# Reading a nanobody's interface with an archaeal transcriptional regulator

The target is an archaeal winged helix-turn-helix transcriptional regulator, or possibly one domain of it: MSSFSGLPKFVTSSEVRRKLLGHLAKEAMTPTELASIEKKHISHVSRALAELKAQGLVEPVFAQSREKYYRATHHGLSLYQSVLNSPK

The starting binder is a 125-residue nanobody: QVQLVESGGGSVQAGGSLRLSCAASGSTSSIDSMGWFRQAPGKEREGVAALNTRSGFTYYADSVKGRFTVSLDNAKNTVYLQMNSLKPEDTALYYCAAGNIYSFWRRRYKEYDYWGQGTQVTVSA

Structure prediction before any mutation:
């Protein structure tokens, strides 16, 4: 099956995954920035980022400052926009 | 390597309009962000408008919202800044910038890897 039909629920069933993907669809952010914005421990953010990355929805990028940013992939952008049309 | 060539600067009376262009050439496939910064004499360089080239999201400084519009022509790798209802306070050297990440654009001008030489905009009362 070429599409992963459980992926929208993978995002919407976790507030952390959904909100992180939403932030990263707009701009690249570090795990520390995401933790601060969402008022979550860094470990929760790192776990959610790893889960999103494993599904190809976000990816790391490195800036000149040597900080590790994450951004949404094209697949993550497309999925997030489909989730926006069916908010929970 | 990316080169940025700005055009469209000049002098105009308050209330007038100008359109700035910035053509990007070279290895542009990795560019996630293109935008406009400005610097008036004695002031810090500030972000004016920016566009996330992957997602289409745009941001504007509060001082230009509703008056300025940033847009992208992907076929020409050119970003535009349409400036309407210009005020003397908009007088500055305007820089085009591009980078491989799009992140808190107004605070992170150091994350932009490529810069044009700037084009002067002068708005007389």
């Amino acid at each position: 099956m070429s599409s992963f039909s459980g992926l929208p629920k993978f995002v919407t069933s976790s507030e952390v995954r959904r909100k992180l993907l939403g932030h990263l669809a707009k701009e690249a952010m570090t795990p520390t920035e995401l933790a601060s914005i969402e008022k979550k421990h860094i470990s929760h953010v790192s776990r959610a980022l790893a889960e999103l990355k494993a599904q190809g929805l976000v990816e790391p990028v490195f800036a000149q400052s040597r900080e590790k940013y994450y951004r949404a992939t094209h697949h993550g952008l497309s999925l997030y926009q489909s989730v926006l049309n069916s908010p929970k | 390597q990316v080169q940025l060539v700005e055009s469209g600067g000049g002098s105009v009376q308050a209330g007038g309009s100008l359109r700035l262009s910035c053509a990007a050439s070279g290895s542009t496939s990795s560019i996630d962000s293109m935008g406009w910064f400005r610097q008036a004499p004695g002031k810090e360089r500030e972000g004016v408008a920016a566009l996330n080239t992957r997602s289409g999201f745009t941001y504007y400084a509060d001082s230009v919202k509703g008056r300025f519009t940033v847009s992208l022509d992907n076929a020409k790798n050119t970003v535009y800044l349409q400036m309407n209802s210009l005020k003397p306070e908009d007088t500055a050297l305007y820089y085009c910038a591009a980078g491989n990440i799009y992140s808190f654009w107004r605070r992170r001008y150091k994350e932009y890897d490529y810069w044009g030489q700037g084009t002067q905009v002068t708005v007389s009362a």

Residues are numbered sequentially along each chain, not by an antibody scheme. Every structure and binding outcome here is computed, with none measured in a laboratory.

The site spans the target's helix residues A25 and K26, the following loop at E27 and A28, strands bearing V61, A63, Y69 and R71, and helix residues E33, H74 and L77. The binder's CDR3 loop lies across E27, A28 and the strands, CDR2 reaches K26 and H74, and CDR1 meets R71. Each candidate adds mutations to the incumbent, the best binder so far, and is compared with it.

## CDR3 against the target's loop and strands

Binder D32 forms a salt bridge with target R71, I101 nestles against the target's V61, A63 and Y69, and R108 bonds to the target's E33 and Y69. Assume D32Y, I101W and R108L are introduced together. Is binding predicted to drop?

Result: Yes, it is predicted to drop, and the candidate has no reliable pose. Removing charged partners and crowding a hydrophobic patch could both hurt, but their effects cannot be separated.

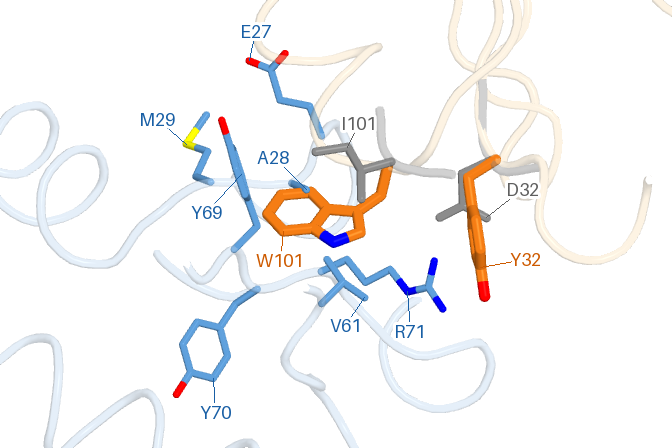
I101W and D32Y, laid onto the earlier pose near target V61, Y69 and R71, with old side chains gray, new ones orange and target residues blue. Each close-up shows one of several predicted models, with close polar atoms joined by dashes; a bond that most other predictions lack is treated as absent in the text.

Binder F104 hydrogen-bonds to target E27 through its own backbone. Does F104T compromise predicted binding?

Result: No, it is an improvement, and this candidate becomes the incumbent. T104 only grazes E27, while binder E111 gains packing against target A63 and Y69. A smaller side chain may let CDR3 settle more closely.

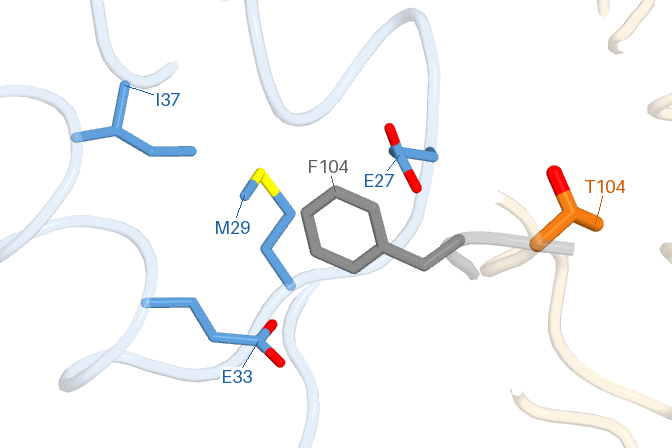
F104T beside target E27, M29, E33 and I37.

Binder Y102 rests against target K26 and E27 and shares a backbone hydrogen bond with target A28. Does Y102V strengthen the modelled hold on the target?

Result: No, predicted binding gets weaker, and the pose becomes uncertain. Valine keeps the backbone groups but probably cannot cover the surface that the ring does.

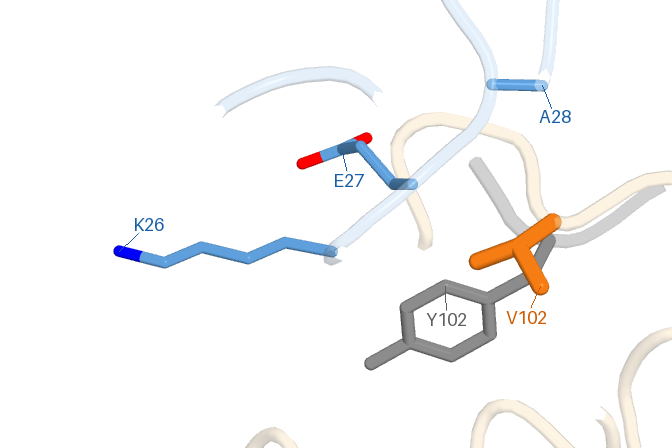
Y102V beside target K26, E27 and A28.

Binder I101 sits on the patch formed by target V61, A63 and Y69. Should we expect I101R to leave binding intact, or change it?

Result: Expect a change, much for the worse, with no trustworthy placement of the binder. A long, charged side chain likely suits this nonpolar patch poorly, especially with target R71 nearby.

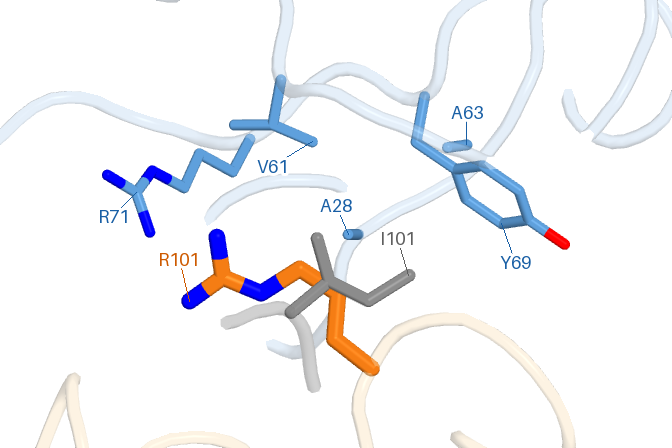
I101R among target V61, A63, Y69 and R71.

Binder Y112 just brushes target Q64. Assume Y112E is introduced. Is binding predicted to drop?

Result: Yes, it is predicted to drop sharply, and no dependable pose emerges. So faint a contact does not explain the loss. The ring may instead support the shape of CDR3.

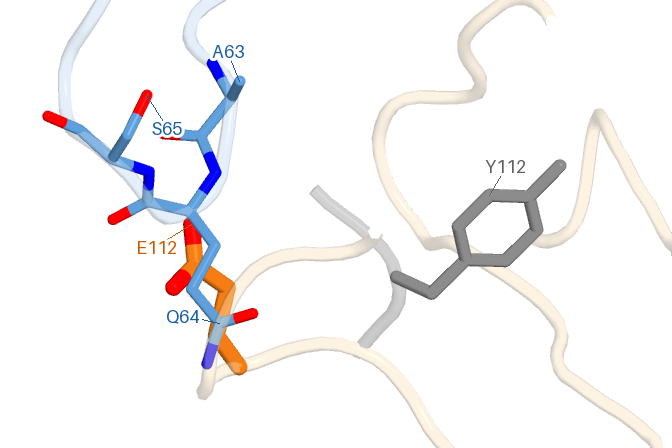
Y112E, laid onto the earlier pose near target A63, Q64 and S65.

Binder N52 and S103 start out hydrogen-bonded to the backbone of target K26 and A28, respectively, and Y102 covers target K26 and E27. Do N52L, Y102I and S103L together compromise predicted binding?

Result: Yes, severely, leaving the binder's position unresolved. These aliphatic side chains offer neither hydrogen bonds nor a ring, a plausible cost that cannot be assigned to any one mutation.

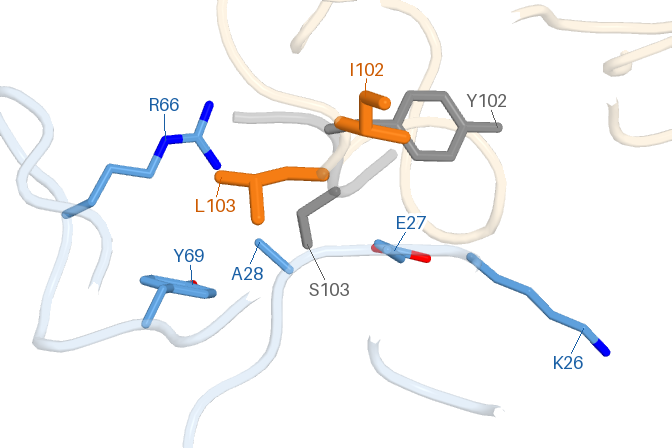
Y102I and S103L near target K26, E27, A28 and Y69.

Return to binder Y112 and its light touch on target Q64. Does Y112K strengthen the modelled hold?

Result: No, predicted binding gets much weaker, again without a settled pose. Since both charges fare badly, losing the aromatic ring is a likelier cause than the sign of the charge.

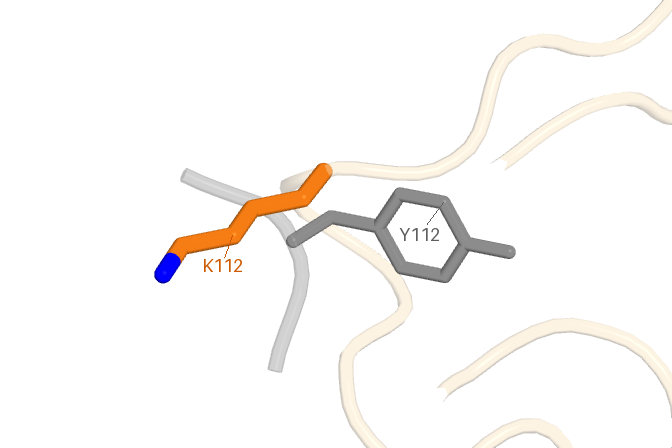
Y112K, with no target residue close enough to draw.

Binder E111 leans on target A63 and Y69 and hydrogen-bonds to target Q64, S65 and Y69. Should we expect E111Q to leave binding intact, or change it?

Result: Expect a change for the worse, with the pose in doubt. Glutamine is similar in size, but its amide replaces an accepting oxygen with a donor, which may upset this network.

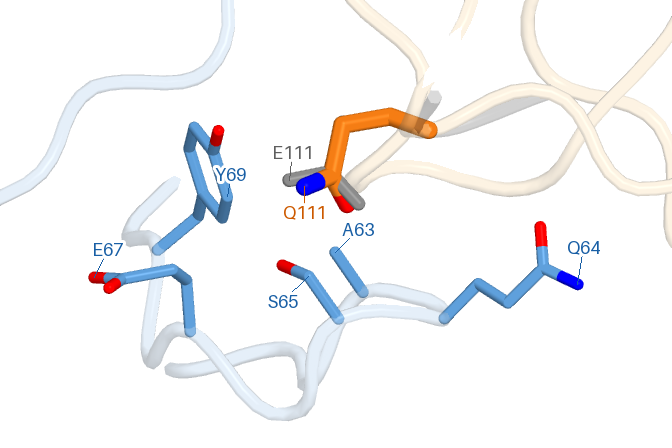
E111Q, laid onto the earlier pose near target A63, Q64, S65 and Y69.

Binder G99 has no consistent target contact, W105 skims target E27, and Y112 skims target Q64. Assume G99S, W105R and Y112W are introduced together. Is binding predicted to drop?

Result: No, it is predicted to rise greatly, and this candidate becomes the incumbent. R105 lies against target E33, while S99 and W112 make no lasting target contact. Binder D32, T104 and R106 gain packing with target R71, E27 and Y69, respectively. Binder R108 loses its bonds to target E33 and Y69, and N100 loses its backbone bond to target R71. Arginine plausibly suits the acidic neighbourhood, and tryptophan keeps a ring at 112, but this candidate alone cannot apportion the credit.

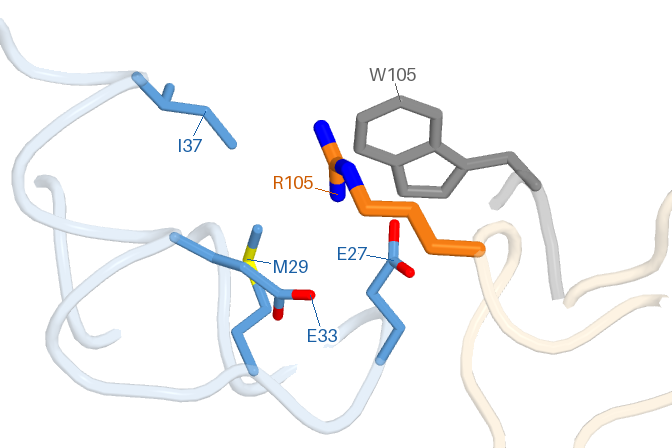
W105R beside target E27, M29, E33 and I37.

Binder S103 now only grazes target E27 and A28. Does S103T compromise predicted binding?

Result: Yes, badly. T103 lightly touches the same residues plus target Y69, and binder R105 even gains a salt bridge with target E33. The contacts do not explain the loss, though a branched side chain might strain the loop.

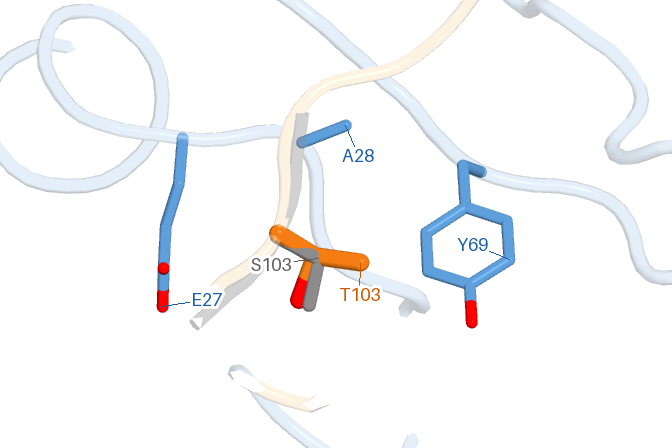
S103T near target E27, A28 and Y69.

## CDR2 and CDR3 around the target's K26 and Y69

Binder F57 lies against target K26, S103 skims target E27 and A28, and R106 rests on target Y69. Do F57N, S103G and R106W together strengthen the modelled hold?

Result: No, predicted binding gets far weaker, and no convincing pose is found. A lost ring, a looser backbone and a lost charge are all possible causes.

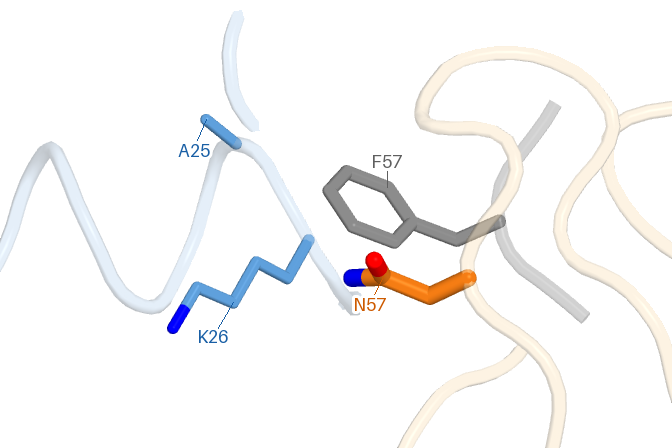
F57N beside target A25 and K26.

Binder R54 hydrogen-bonds to the backbone of target A72, while sitting close to the like charge of target R71. Should we expect R54N to leave binding intact, or change it?

Result: Expect a large change for the worse, with no reliable pose. Asparagine is probably too short to reach that backbone, and relief from repulsion does not appear to compensate.

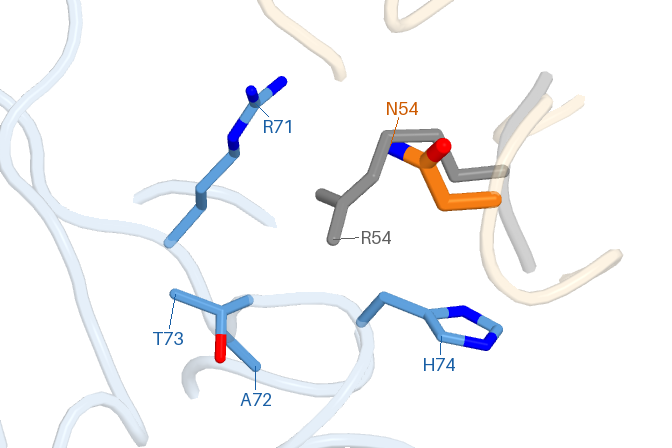
R54N near target R71, A72, T73 and H74.

Binder R106 lies against the ring of target Y69. Assume R106Y is introduced. Is binding predicted to drop?

Result: Yes, it is predicted to drop steeply, and the docking becomes uncertain. Arginine's flexibility and positive charge may suit this spot, between an aromatic ring and the target's acidic E33, better than a second ring does.

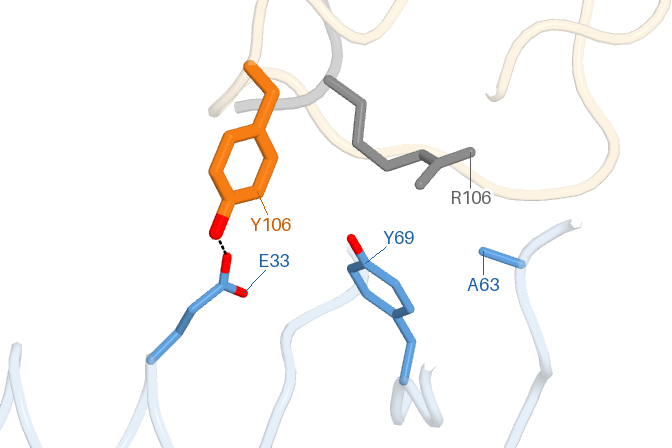
R106Y near target E33, A63 and Y69.

Binder N52 bonds to the backbone of target K26, Y102 spans target K26 to A28, and R106 meets target Y69. Do N52L, Y102N and R106T together compromise predicted binding?

Result: Yes, heavily, and the binder cannot be placed with confidence. Other single mutations at 102 and 106 also lower predicted binding, so N52L need not be responsible.

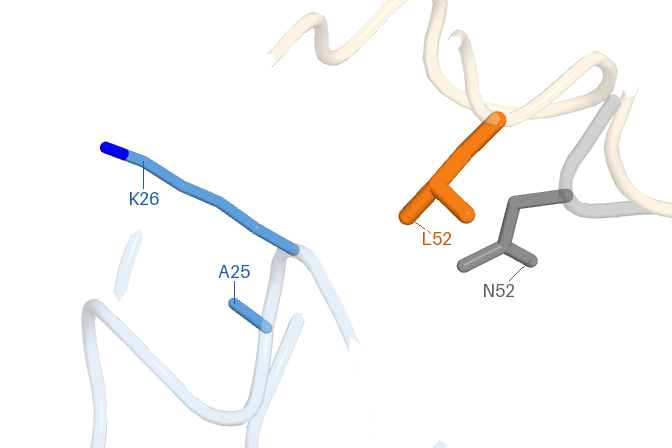
N52L beside target A25 and K26.

Binder N52 bonds to target K26, S103 brushes target E27 and A28, and T104 now holds E27 through packing and both backbone and side-chain hydrogen bonds. Do N52D, S103H and T104H together strengthen the modelled hold?

Result: No, predicted binding gets much weaker, with no credible pose. Aspartate lacks asparagine's donor group, and the histidines may crowd the loop, but neither effect is isolated.

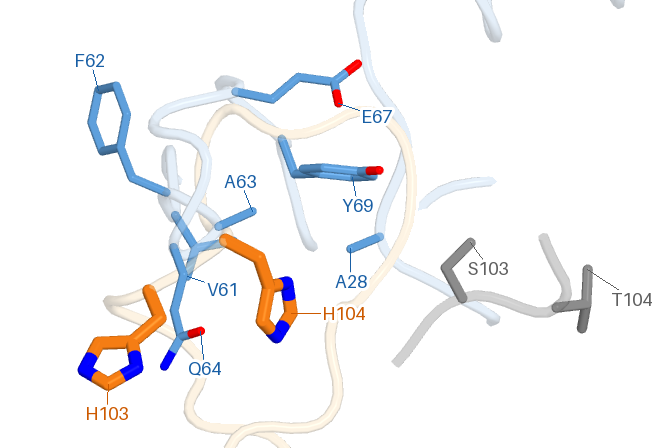
T104H and S103H, laid onto the earlier pose near target A28, V61, A63 and Y69.

The ring of binder F57 rests against target K26. Should we expect F57R to leave binding intact, or change it?

Result: Expect a change, greatly for the worse. R57 still touches K26, but binder N52 and Y102 lose their contacts with that lysine, and binder N100 loses a hydrogen bond to the backbone of target F62. A positive charge beside lysine may unsettle the surrounding interface.

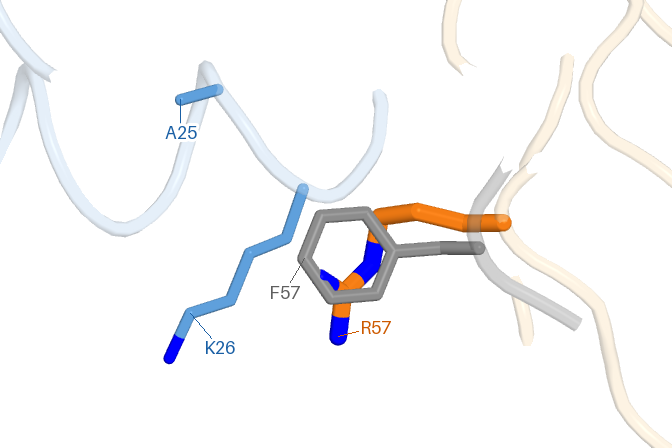
F57R beside target A25 and K26.

## CDR1 and the stretch of CDR3 facing the target's E27

Binder T28, in CDR1, has no persistent contact with the target. Assume T28I is introduced. Is binding predicted to drop?

Result: No, it is predicted to rise, and this candidate becomes the incumbent. I28 has no persistent target contact either, so the contacts leave the gain unexplained.

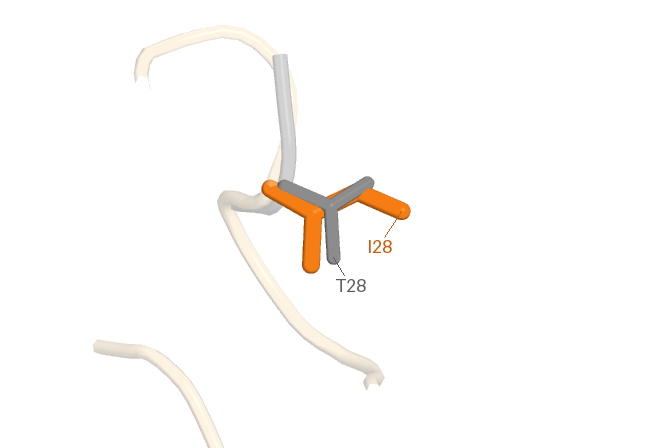
T28I, with no target residue close enough to draw.

Binder Y102 covers target K26 and E27, T104 hydrogen-bonds to E27, and R105 now forms a salt bridge with E27 while touching target E33. Do Y102S, T104K and R105H together compromise predicted binding?

Result: Yes, greatly, and the pose is no longer dependable. All of these positions engage target E27, so their combined disruption is a likely cause.

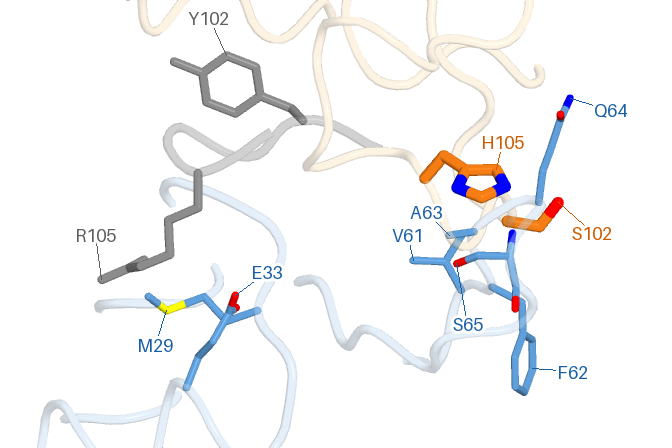
Y102S and R105H, laid onto the earlier pose near target M29, E33, V61 and A63.

Binder R105 pairs with target E27 and lies against target E33. Does R105W, which restores the starting residue, strengthen the modelled hold?

Result: No, predicted binding gets far weaker. W105 keeps no regular target contact, and binder R106 loses its packing with target Y69. This reversal isolates position 105 and suggests that arginine contributes to the earlier combined gain, probably by complementing the glutamates.

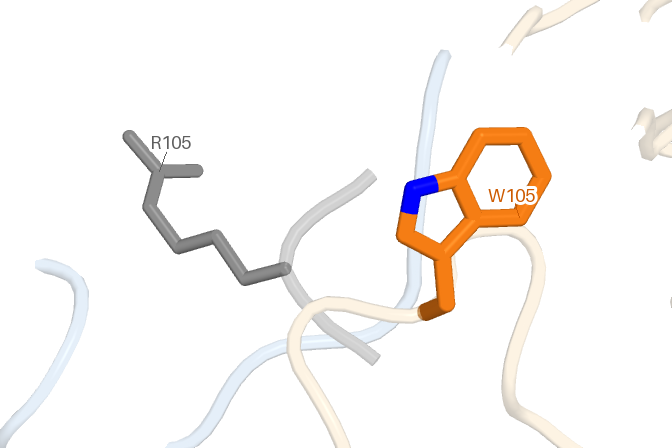
R105W, with the old binder laid onto the new pose and no target residue close enough to draw.

## What this target asks of a binder

The best design carries T28I, G99S, F104T, W105R and Y112W. Its modelled interface is confident, and it is predicted to bind far better than the starting nanobody.

Its sequence is: QVQLVESGGGSVQAGGSLRLSCAASGSISSIDSMGWFRQAPGKEREGVAALNTRSGFTYYADSVKGRFTVSLDNAKNTVYLQMNSLKPEDTALYYCAASNIYSTRRRRYKEWDYWGQGTQVTVSA

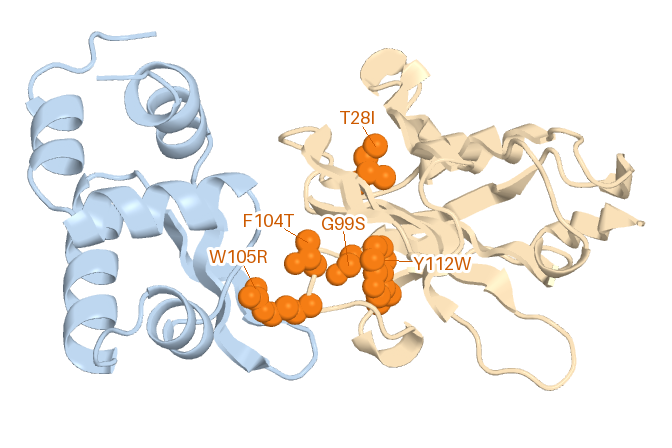
The whole final complex, with the target pale blue, the binder pale orange and side chains that differ from the start as orange spheres.

The predictions favor a CDR3 that matches each patch of the target. Isoleucine at binder position 101 fits the target's nonpolar V61, A63 and Y69. Tyrosine at 102 covers target K26 and E27, small polar threonine at 104 bonds to E27, and arginine at 105 meets the acidic E27 and E33. Arginine is also favored at 106, against target Y69.

In CDR2, the predictions favor phenylalanine at 57 against target K26 and long-reaching arginine at 54 for the target's A72 backbone. Binder N52 and D32 keep their bonds to target K26 and R71, though neither is tested alone. Serine at 103, an aromatic ring at 112 and isoleucine at 28 are favored despite little direct contact, and glutamate is preferred to glutamine at 111.

The predictions argue against positive charge at binder positions 57 and 101, either charge at 112, losing the ring at 102, enlarging 103, shortening 54, and placing aromatic rings at 104, 105 or 106.